# Substitutions in a nanobody against a HAD family hydrolase

The nanobody covers a surface of β-strands, flanked by helices and loops, on a HAD family hydrolase from a Thermoprotei archaeon. Aromatic and aliphatic side chains lie there beside a cluster of lysine and arginines. All structures and binding effects below are computed, and none has been tested experimentally.

Target sequence: MLFEYSRVYVFDIDGVLVDVRDKIRAVMEELGVYAKDPRDLDIKTRSKFWKLFLSEEYIIYDKPRQVGIDLLLDRIEKGHVAIVTGRPASLKRATLRELKDYGVPVSKISFFFRRREDFRKDYEVKFEIIKSLKNVLEVHDDSIEVLEYLARFLKNTKLYLHFDDSFTLFTNKSASLKEPRV

Starting nanobody: QVQLQESGGGLVQAGGSLTLSCAVSGLTLSDLAMGWFRQAPGKEREFVAAIIVILGLTYYTDSVKGRFTISRDNAKNTVFLQMNSLKPEDTAVYYCAAGVGYSLGSSTEEEDYDYWGQGTQVTVSS

Folding the sequences together gives this model.
């Protein structure tokens, strides 16, 4: 079985291609809480946060994150782009419509979603998908936890941490900051 | 314009073989999940086989395992269903489907597919 692509670039959606800061604020306001990071919420409230955050109702708060989109558009000219997201498959159609509206050429990209009813940690879902790919040159994500996990196994892959309107090569110094993640 | 065109259906004796084809236009096959579904008269459409093309990863419903094989030819932008050891209960209209965006281990539901062919009849006589 022959893998067709010699150069693969992997992108997350939330915090990379999509600015989710307004969505986080809207969900926190709905829950009546004043945390900046979902990890600061107790377990029950955190569960409610993710249920709303990953719902079609709250997609209206999404905005294009141009830094990530520009990188994706550049990498399409250099190889194959695969999107690997923790978003559930139930959001597939709304997500594809959103990214198409943002100028992402959805017809030229491989899209991997989390299975419906898959409650595993984001790093577990993403690693399962990424290890099934070959020739992965770069992974772009906004989660230190995901990138720390991937770094244990992907020795020849450049890992990029996205934050605010910027990104940087992921290193041990980046991992030591323990910033909030979505 | 995205189109899926099935071919290769027909009448065959029990124990015989058929190959179904699904030609895809308007999308690049290697970016898709491709599936085969079937609908017998008076029954709901059911999953038969799928492939996540970029990975070559295949799935089959239990009743066809070992008898049916899904495959692809990326140069022809075409997916195939090789059906061997056919039984009268395999009689159905067979539909090709294509999904943009997919999940490992779950490309077996109709809601995972965005484009559908018109179907091709397979009739297995006893």
């Amino acid at each position: 079985m022959l893998f067709e692509y010699s150069r693969v670039y992997v992108f997350d959606i939330d915090g990379v291609l999509v600015d989710v800061r307004d969505k986080i604020r809207a969900v926190m306001e709905e829950l009546g809480v004043y945390a900046k990071d979902p990890r600061d919420l107790d377990i029950k409230t955190r569960s409610k946060f993710w249920k709303l955050f990953l719902s079609e109702e709250y997609i209206i708060y999404d905005k294009p994150r141009q830094v990530g989109i520009d990188l994706l558009l550049d990498r399409i000219e250099k190889g194959h782009v695969a999107i690997v997201t923790g978003r559930p498959a139930s959001l597939k159609r709304a997500t594809l419509r959103e990214l198409k509206d943002y100028g992402v050429p959805v017809s030229k990209i491989s899209f991997f979603f989390r299975r419906r009813e898959d409650f595993r940690k984001d790093y577990e879902v993403k690693f399962e998908i990424i290890k099934s790919l070959k020739n992965v040159l770069e992974v772009h994500d906004d989660s230190i936890e995901v990138l720390e996990y991937l770094a244990r196994f992907l020795k020849n892959t450049k890992l990029y941490l996205h934050f605010d309107d910027s990104f940087t090569l992921f290193t041990n110094k980046s991992a030591s900051l323990k910033e909030p993640r979505v | 314009q995205v189109q899926l065109q099935e071919s290769g259906g027909g009448l065959v004796q029990a124990g015989g073989s058929l190959t179904l084809s699904c030609a895809v236009s308007g999308l690049t096959l290697s970016d898709l999940a491709m599936g085969w579904f079937r609908q017998a008269p008076g029954k709901e459409r059911e999953f038969v086989a799928a492939i996540i093309v970029i990975l070559g990863l295949t799935y089959y419903t239990d009743s066809v395992k070992g008898r049916f094989t899904i495959s692809r030819d990326n140069a022809k932008n075409t997916v195939f269903l090789q059906m061997n050891s056919l039984k009268p209960e395999d009689t159905a209209v067979y539909y090709c489907a294509a999904g943009v965006g997919y999940s490992l281990g779950s490309s077996t539901e109709e809601e995972d597919y965005d484009y559908w062919g018109q179907g091709t009849q397979v009739t297995v006589s006893s």

Numbering runs sequentially along each chain, without an antibody scheme. Each round alters the incumbent, the best design so far, and is judged against it.

## Round 1: Glu111Ala

Glu111Ala leaves the nanobody a much weaker predicted binder. In CDR3, Glu111 rests against target Arg116 and forms a salt bridge with it, whereas alanine only grazes that arginine. Losing both charge and reach probably explains the cost.

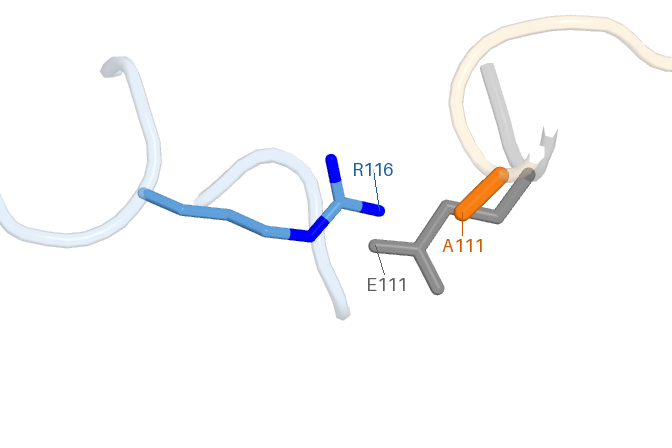
Glu111Ala beside target Arg116, with the old side chain gray, the new one orange and target residues blue. In every panel, a dashed line is a polar contact in that particular model; only those that persist from model to model count as bonds in the text.

## Round 2: Gly56His/Val100Pro/Ser106Gly

The predicted binding verdict on Gly56His/Val100Pro/Ser106Gly is sharply worsened. In the incumbent, CDR2's Gly56 has no lasting contact. In CDR3, Val100 touches target Leu96 and hydrogen-bonds through its backbone to Lys92, while Ser106 meets target Arg115. The variant cannot be placed reliably. Proline may distort the loop, but its effect is not isolated.

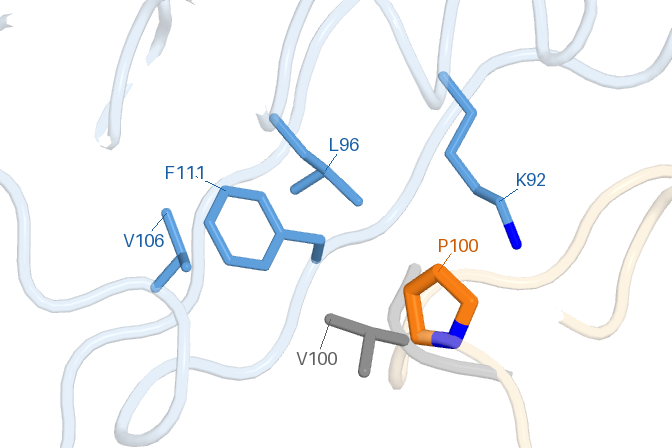
Val100Pro, overlaid on the incumbent's pose, near target Lys92, Leu96, Val106 and Phe111.

## Round 3: Ile54Trp

The Ile54Trp variant, set against the incumbent, is a stronger predicted binder. Ile54 in CDR2 touches target Phe3 and Tyr5. Tryptophan keeps these partners and extends to Val8, His80, Ala82, Ser110, Phe112 and Leu133, while nanobody Ser30 gains contact with target Phe3. The broad indole ring seems to fill a largely hydrophobic patch that isoleucine leaves uncovered. This variant becomes the incumbent.

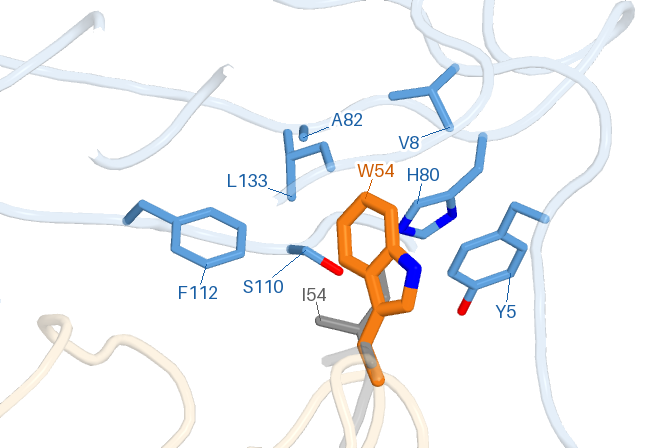
Ile54Trp among target Tyr5, Val8, His80, Ala82, Ser110, Phe112 and Leu133.

## Round 4: Leu104Phe

In terms of predicted binding, Leu104Phe is a long step backward. Leu104 in CDR3 nestles against target Phe112, Glu128 and Ile129. Phenylalanine trades Phe112 for Ser132 and adds a backbone hydrogen bond to target Phe113. However, nanobody Gly101 loses its bond to target Lys92, and nanobody Ser103 its bond to the Phe113 backbone. The ring appears to fit only by displacing its neighbors.

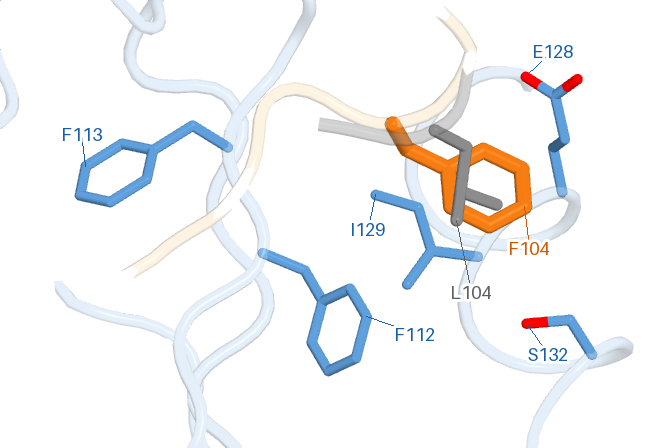
Leu104Phe with target Phe112, Phe113, Glu128, Ile129 and Ser132.

## Round 5: Tyr102Ser

Tyr102Ser leaves a far weaker binder in the prediction. Tyr102 in CDR3 pairs its backbone with target Phe111 and Phe113, like an added strand, and lies against Phe112. With serine, no dependable binding arrangement emerges. Serine could make the same backbone bonds, so the tyrosine side chain probably helps hold them in place.

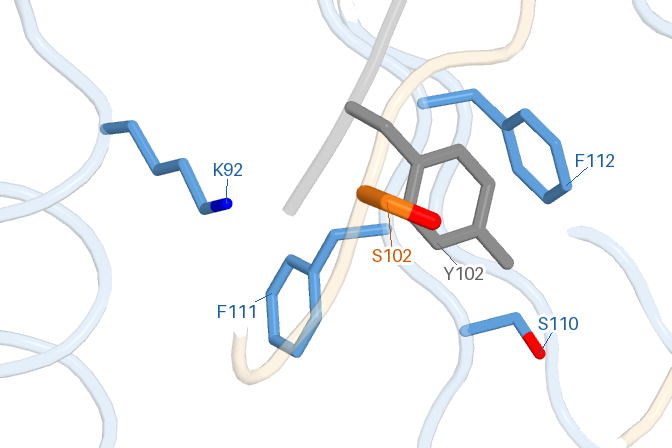
Tyr102Ser near target Lys92, Ser110, Phe111 and Phe112.

## Round 6: Tyr102Ile/Leu104Lys/Gly105Trp

For Tyr102Ile/Leu104Lys/Gly105Trp, the computed verdict is greatly worsened binding. These CDR3 substitutions remove the ring beside target Phe112, put a charge in place of the leucine against target Ile129, and add bulk where glycine skims target Arg115. The variant's position on the target is uncertain, and the blame cannot be divided.

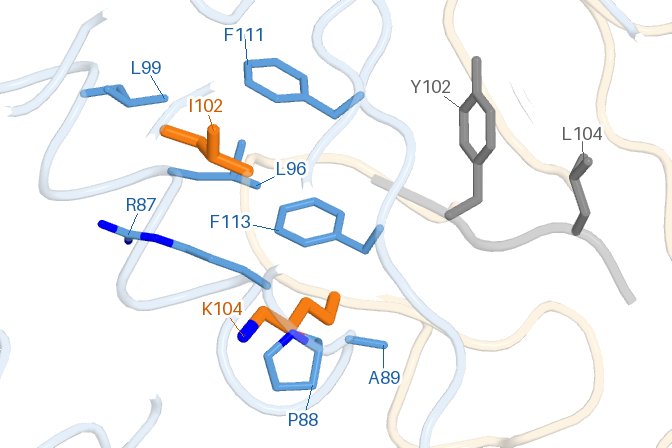
Leu104Lys and Tyr102Ile, overlaid on the incumbent's pose, with target Arg87, Leu96, Phe111 and Phe113 among the residues shown.

## Round 7: Leu104Trp

Compared with the incumbent, the Leu104Trp variant is expected to bind much more weakly. Tryptophan retains leucine's partners on the target, reaches Ser132, and hydrogen-bonds to Glu128 and the Phe113 backbone. Yet nanobody Ser103 again loses its bond to that backbone. Added contacts apparently do not make up for a disturbed loop.

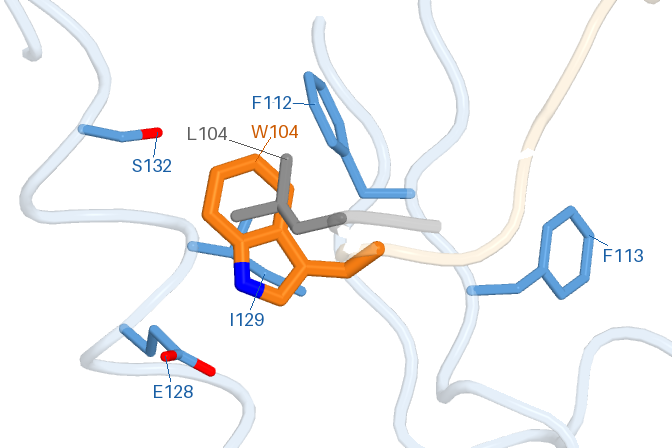
Leu104Trp with target Phe112, Phe113, Glu128, Ile129 and Ser132.

## Round 8: Asp31Val

For modeled binding, Asp31Val is an improvement over the incumbent. Asp31 in CDR1 hydrogen-bonds to target Tyr5 and Ser110, while valine instead leans on target Ile109. Stripping water from a carboxylate is costly, so a small nonpolar contact may be worth more here than those bonds. Val31 is carried forward with Trp54.

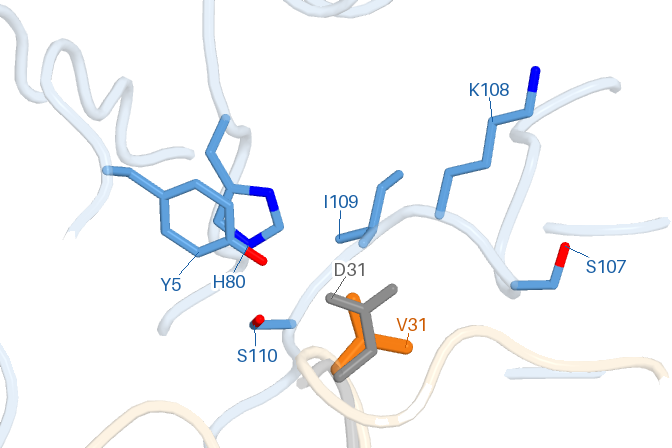
Asp31Val near target Tyr5, His80, Ile109 and Ser110.

## Round 9: Leu104Glu

Leu104Glu makes the nanobody a much weaker predicted binder. Glutamate forms a salt bridge with target Arg115 but abandons leucine's packing against Phe112, Glu128 and Ile129. Nanobody Val100 and Ser103 pick up contacts, but the Gly101 bond to target Lys92 and the Ser103 bond to target Phe113 disappear, as does nanobody Leu55's contact with target Leu133. Like the aromatic replacements, glutamate seems to unsettle a loop that leucine seats well.

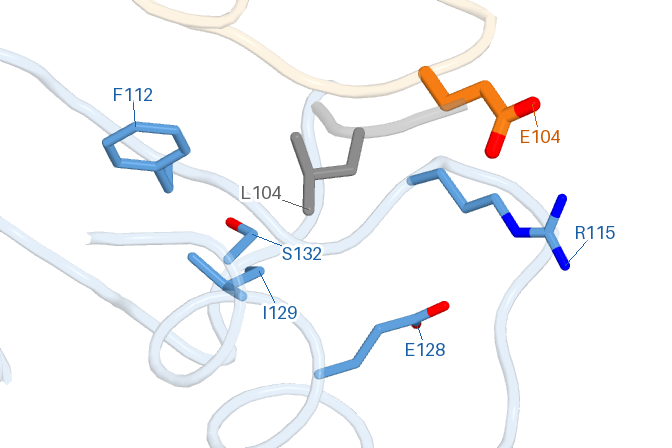
Leu104Glu with target Phe112, Arg115, Glu128, Ile129 and Ser132.

## Round 10: Ser30Asn/Gly105Asp/Asp114Gly

The predicted verdict on Ser30Asn/Gly105Asp/Asp114Gly is that binding worsens greatly. In the incumbent, CDR1's Ser30 touches target Phe3 and hydrogen-bonds to Tyr5. In CDR3, Gly105 brushes target Arg115, and Asp114 forms salt bridges with target Lys92 and Arg93. The variant has no trustworthy placement. Losing those bridges is a plausible cause, though not one tested alone.

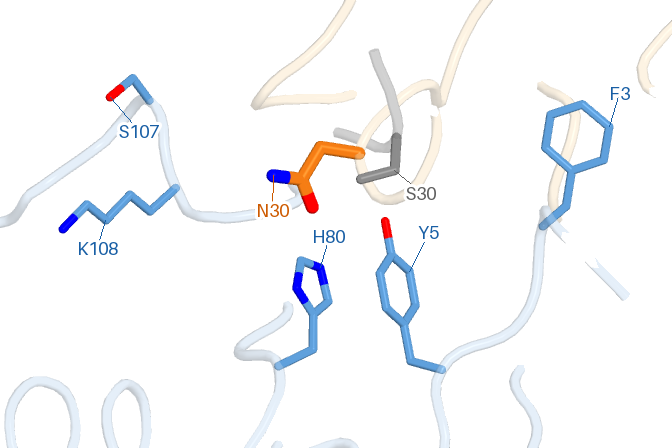
Ser30Asn near target Phe3, Tyr5, His80, Ser107 and Lys108.

## Round 11: Leu27Ile/Ser106Pro/Glu109Gln

Set against the incumbent, the Leu27Ile/Ser106Pro/Glu109Gln variant is a stronger modeled binder. In CDR1, isoleucine meets target Ser107 just as leucine does. In CDR3, position 106 has no persistent contact before or after, Gln109 gives up glutamate's faint touch on target Arg116, and Leu104 slips off target Phe112. The contacts do not explain the gain. Proline might stiffen the loop, but no substitution can be credited individually. All three join the incumbent.

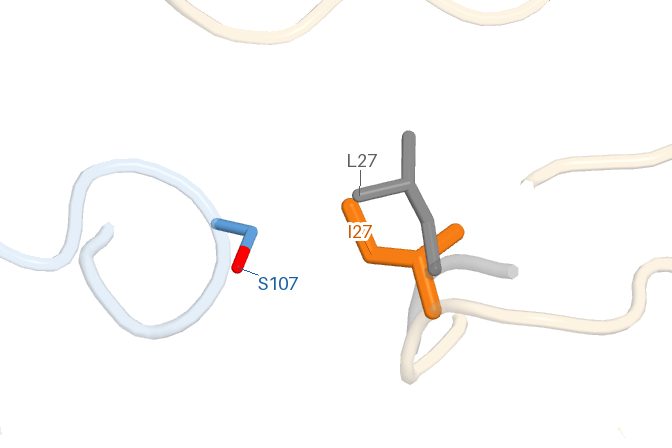
Leu27Ile beside target Ser107.

## Round 12: Tyr102Glu

In predicted binding, Tyr102Glu falls far behind the incumbent. Glutamate preserves the backbone pairing with target Phe111 and Phe113 and still touches Phe112, but nanobody Gly101 loses its bond to target Lys92. A carboxylate is probably a poor substitute for an aromatic ring against phenylalanine.

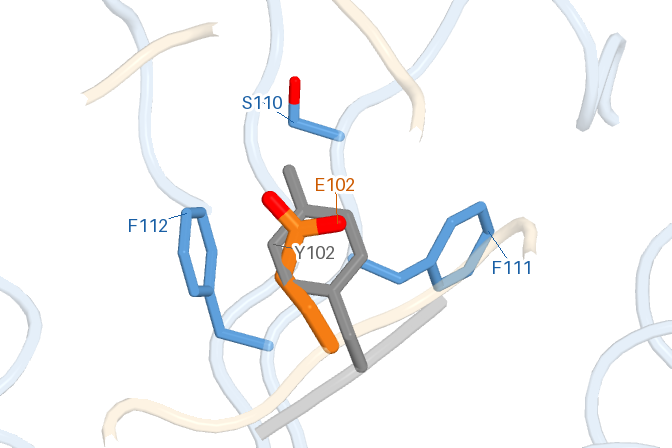
Tyr102Glu with target Ser110, Phe111 and Phe112.

## Round 13: Ile27Val/Leu55Phe/Gly101Leu

Ile27Val/Leu55Phe/Gly101Leu leaves a much weaker binder in the model. Val27 hardly reaches target Ser107, while Phe55 in CDR2 extends from target Phe112 to Ser132 and Leu133. Leu101 loses glycine's bond to target Lys92 and only skims Phe111 and Phe113.

Nanobody Gly105 and Pro106 gain backbone bonds to target Arg115, but Tyr102 and Ser103 lose theirs to target Phe113, and Leu104 leaves target Ile129. Crowding at position 101 could explain this CDR3 shift, although the other substitutions may contribute.

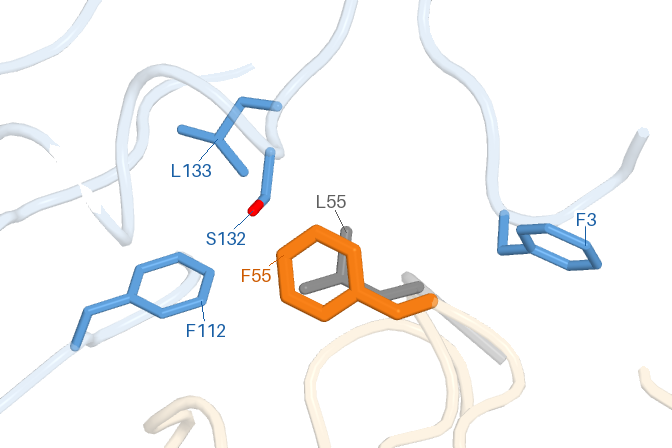
Leu55Phe with target Phe3, Phe112, Ser132 and Leu133.

## Round 14: Tyr102Ile

The computed verdict on Tyr102Ile is worsened binding, though less severely than with serine or glutamate. Isoleucine keeps the backbone pairing and the contact with target Phe112, which nanobody Leu104 also regains. However, nanobody Gly101 and Glu111 lose backbone bonds to target Lys92 and Arg93, respectively. A nonpolar side chain seems to replace only part of what tyrosine supplies.

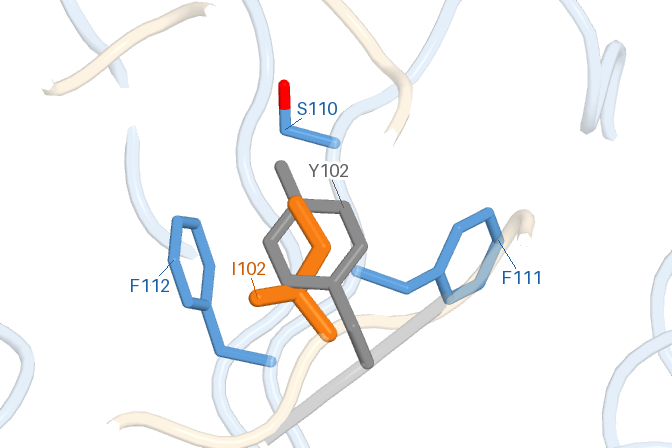
Tyr102Ile with target Ser110, Phe111 and Phe112.

## Round 15: Trp54Ser/Val100Asp/Glu110Tyr

The Trp54Ser/Val100Asp/Glu110Tyr variant is predicted to bind far more weakly than the incumbent. It removes the indole from its hydrophobic patch, puts a charge where valine meets target Leu96 and Phe111, and replaces a CDR3 glutamate that grazes target Arg93. No reliable complex emerges. Lost nonpolar packing is a likely cause, but the individual effects are unresolved.

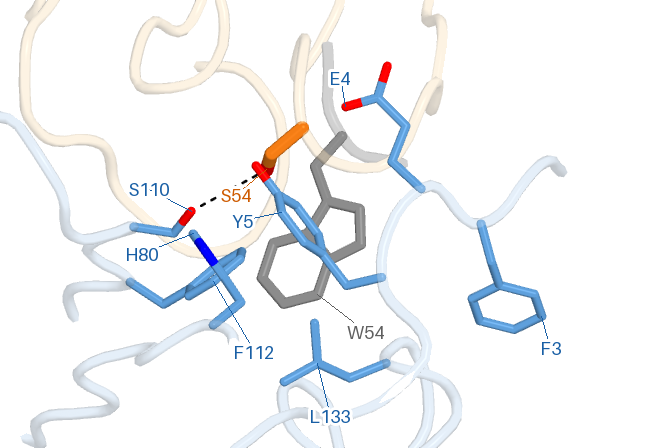
Trp54Ser near target Phe3, Tyr5, His80, Ser110, Phe112 and Leu133.

## The final design

The best design carries Leu27Ile/Asp31Val/Ile54Trp/Ser106Pro/Glu109Gln. It is predicted to bind far better than the starting nanobody, and its interface is modeled with confidence.

Final sequence: QVQLQESGGGLVQAGGSLTLSCAVSGITLSVLAMGWFRQAPGKEREFVAAIIVWLGLTYYTDSVKGRFTISRDNAKNTVFLQMNSLKPEDTAVYYCAAGVGYSLGPSTQEEDYDYWGQGTQVTVSS

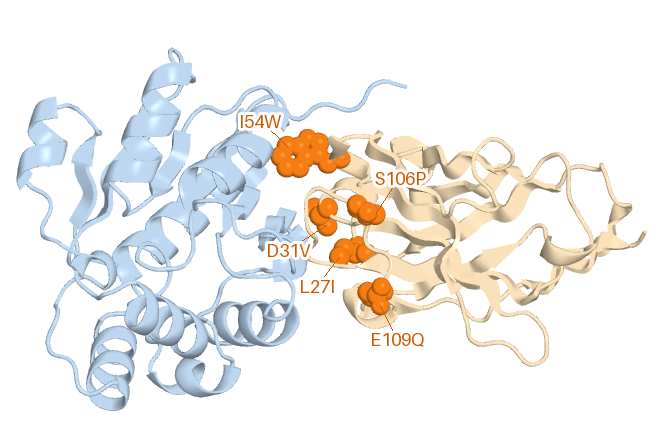
The final complex, with the target pale blue, the nanobody pale orange and side chains that differ from the start as orange spheres.

## What this target wants

The predictions favor a large aromatic side chain at nanobody position 54, covering the target from Phe3 and Tyr5 to Phe112 and Leu133. At nanobody position 31, they prefer a small nonpolar residue against target Ile109.

In CDR3, they favor keeping Val100 through Leu104 intact, with backbone bonds to target Lys92, Phe111 and Phe113. Tyrosine is the best residue tried at 102, and leucine at 104. Acidic residues suit the basic cluster: nanobody Asp112 pairs with target Arg116, and Asp114 with target Lys92 and Arg93. Nanobody Glu111 also appears worth keeping, although its final contact is a backbone bond to target Arg93.

The models argue against aromatic bulk or negative charge at nanobody position 104, small or acidic residues at 102, and new contacts that come at the expense of CDR3's existing backbone hydrogen bonds.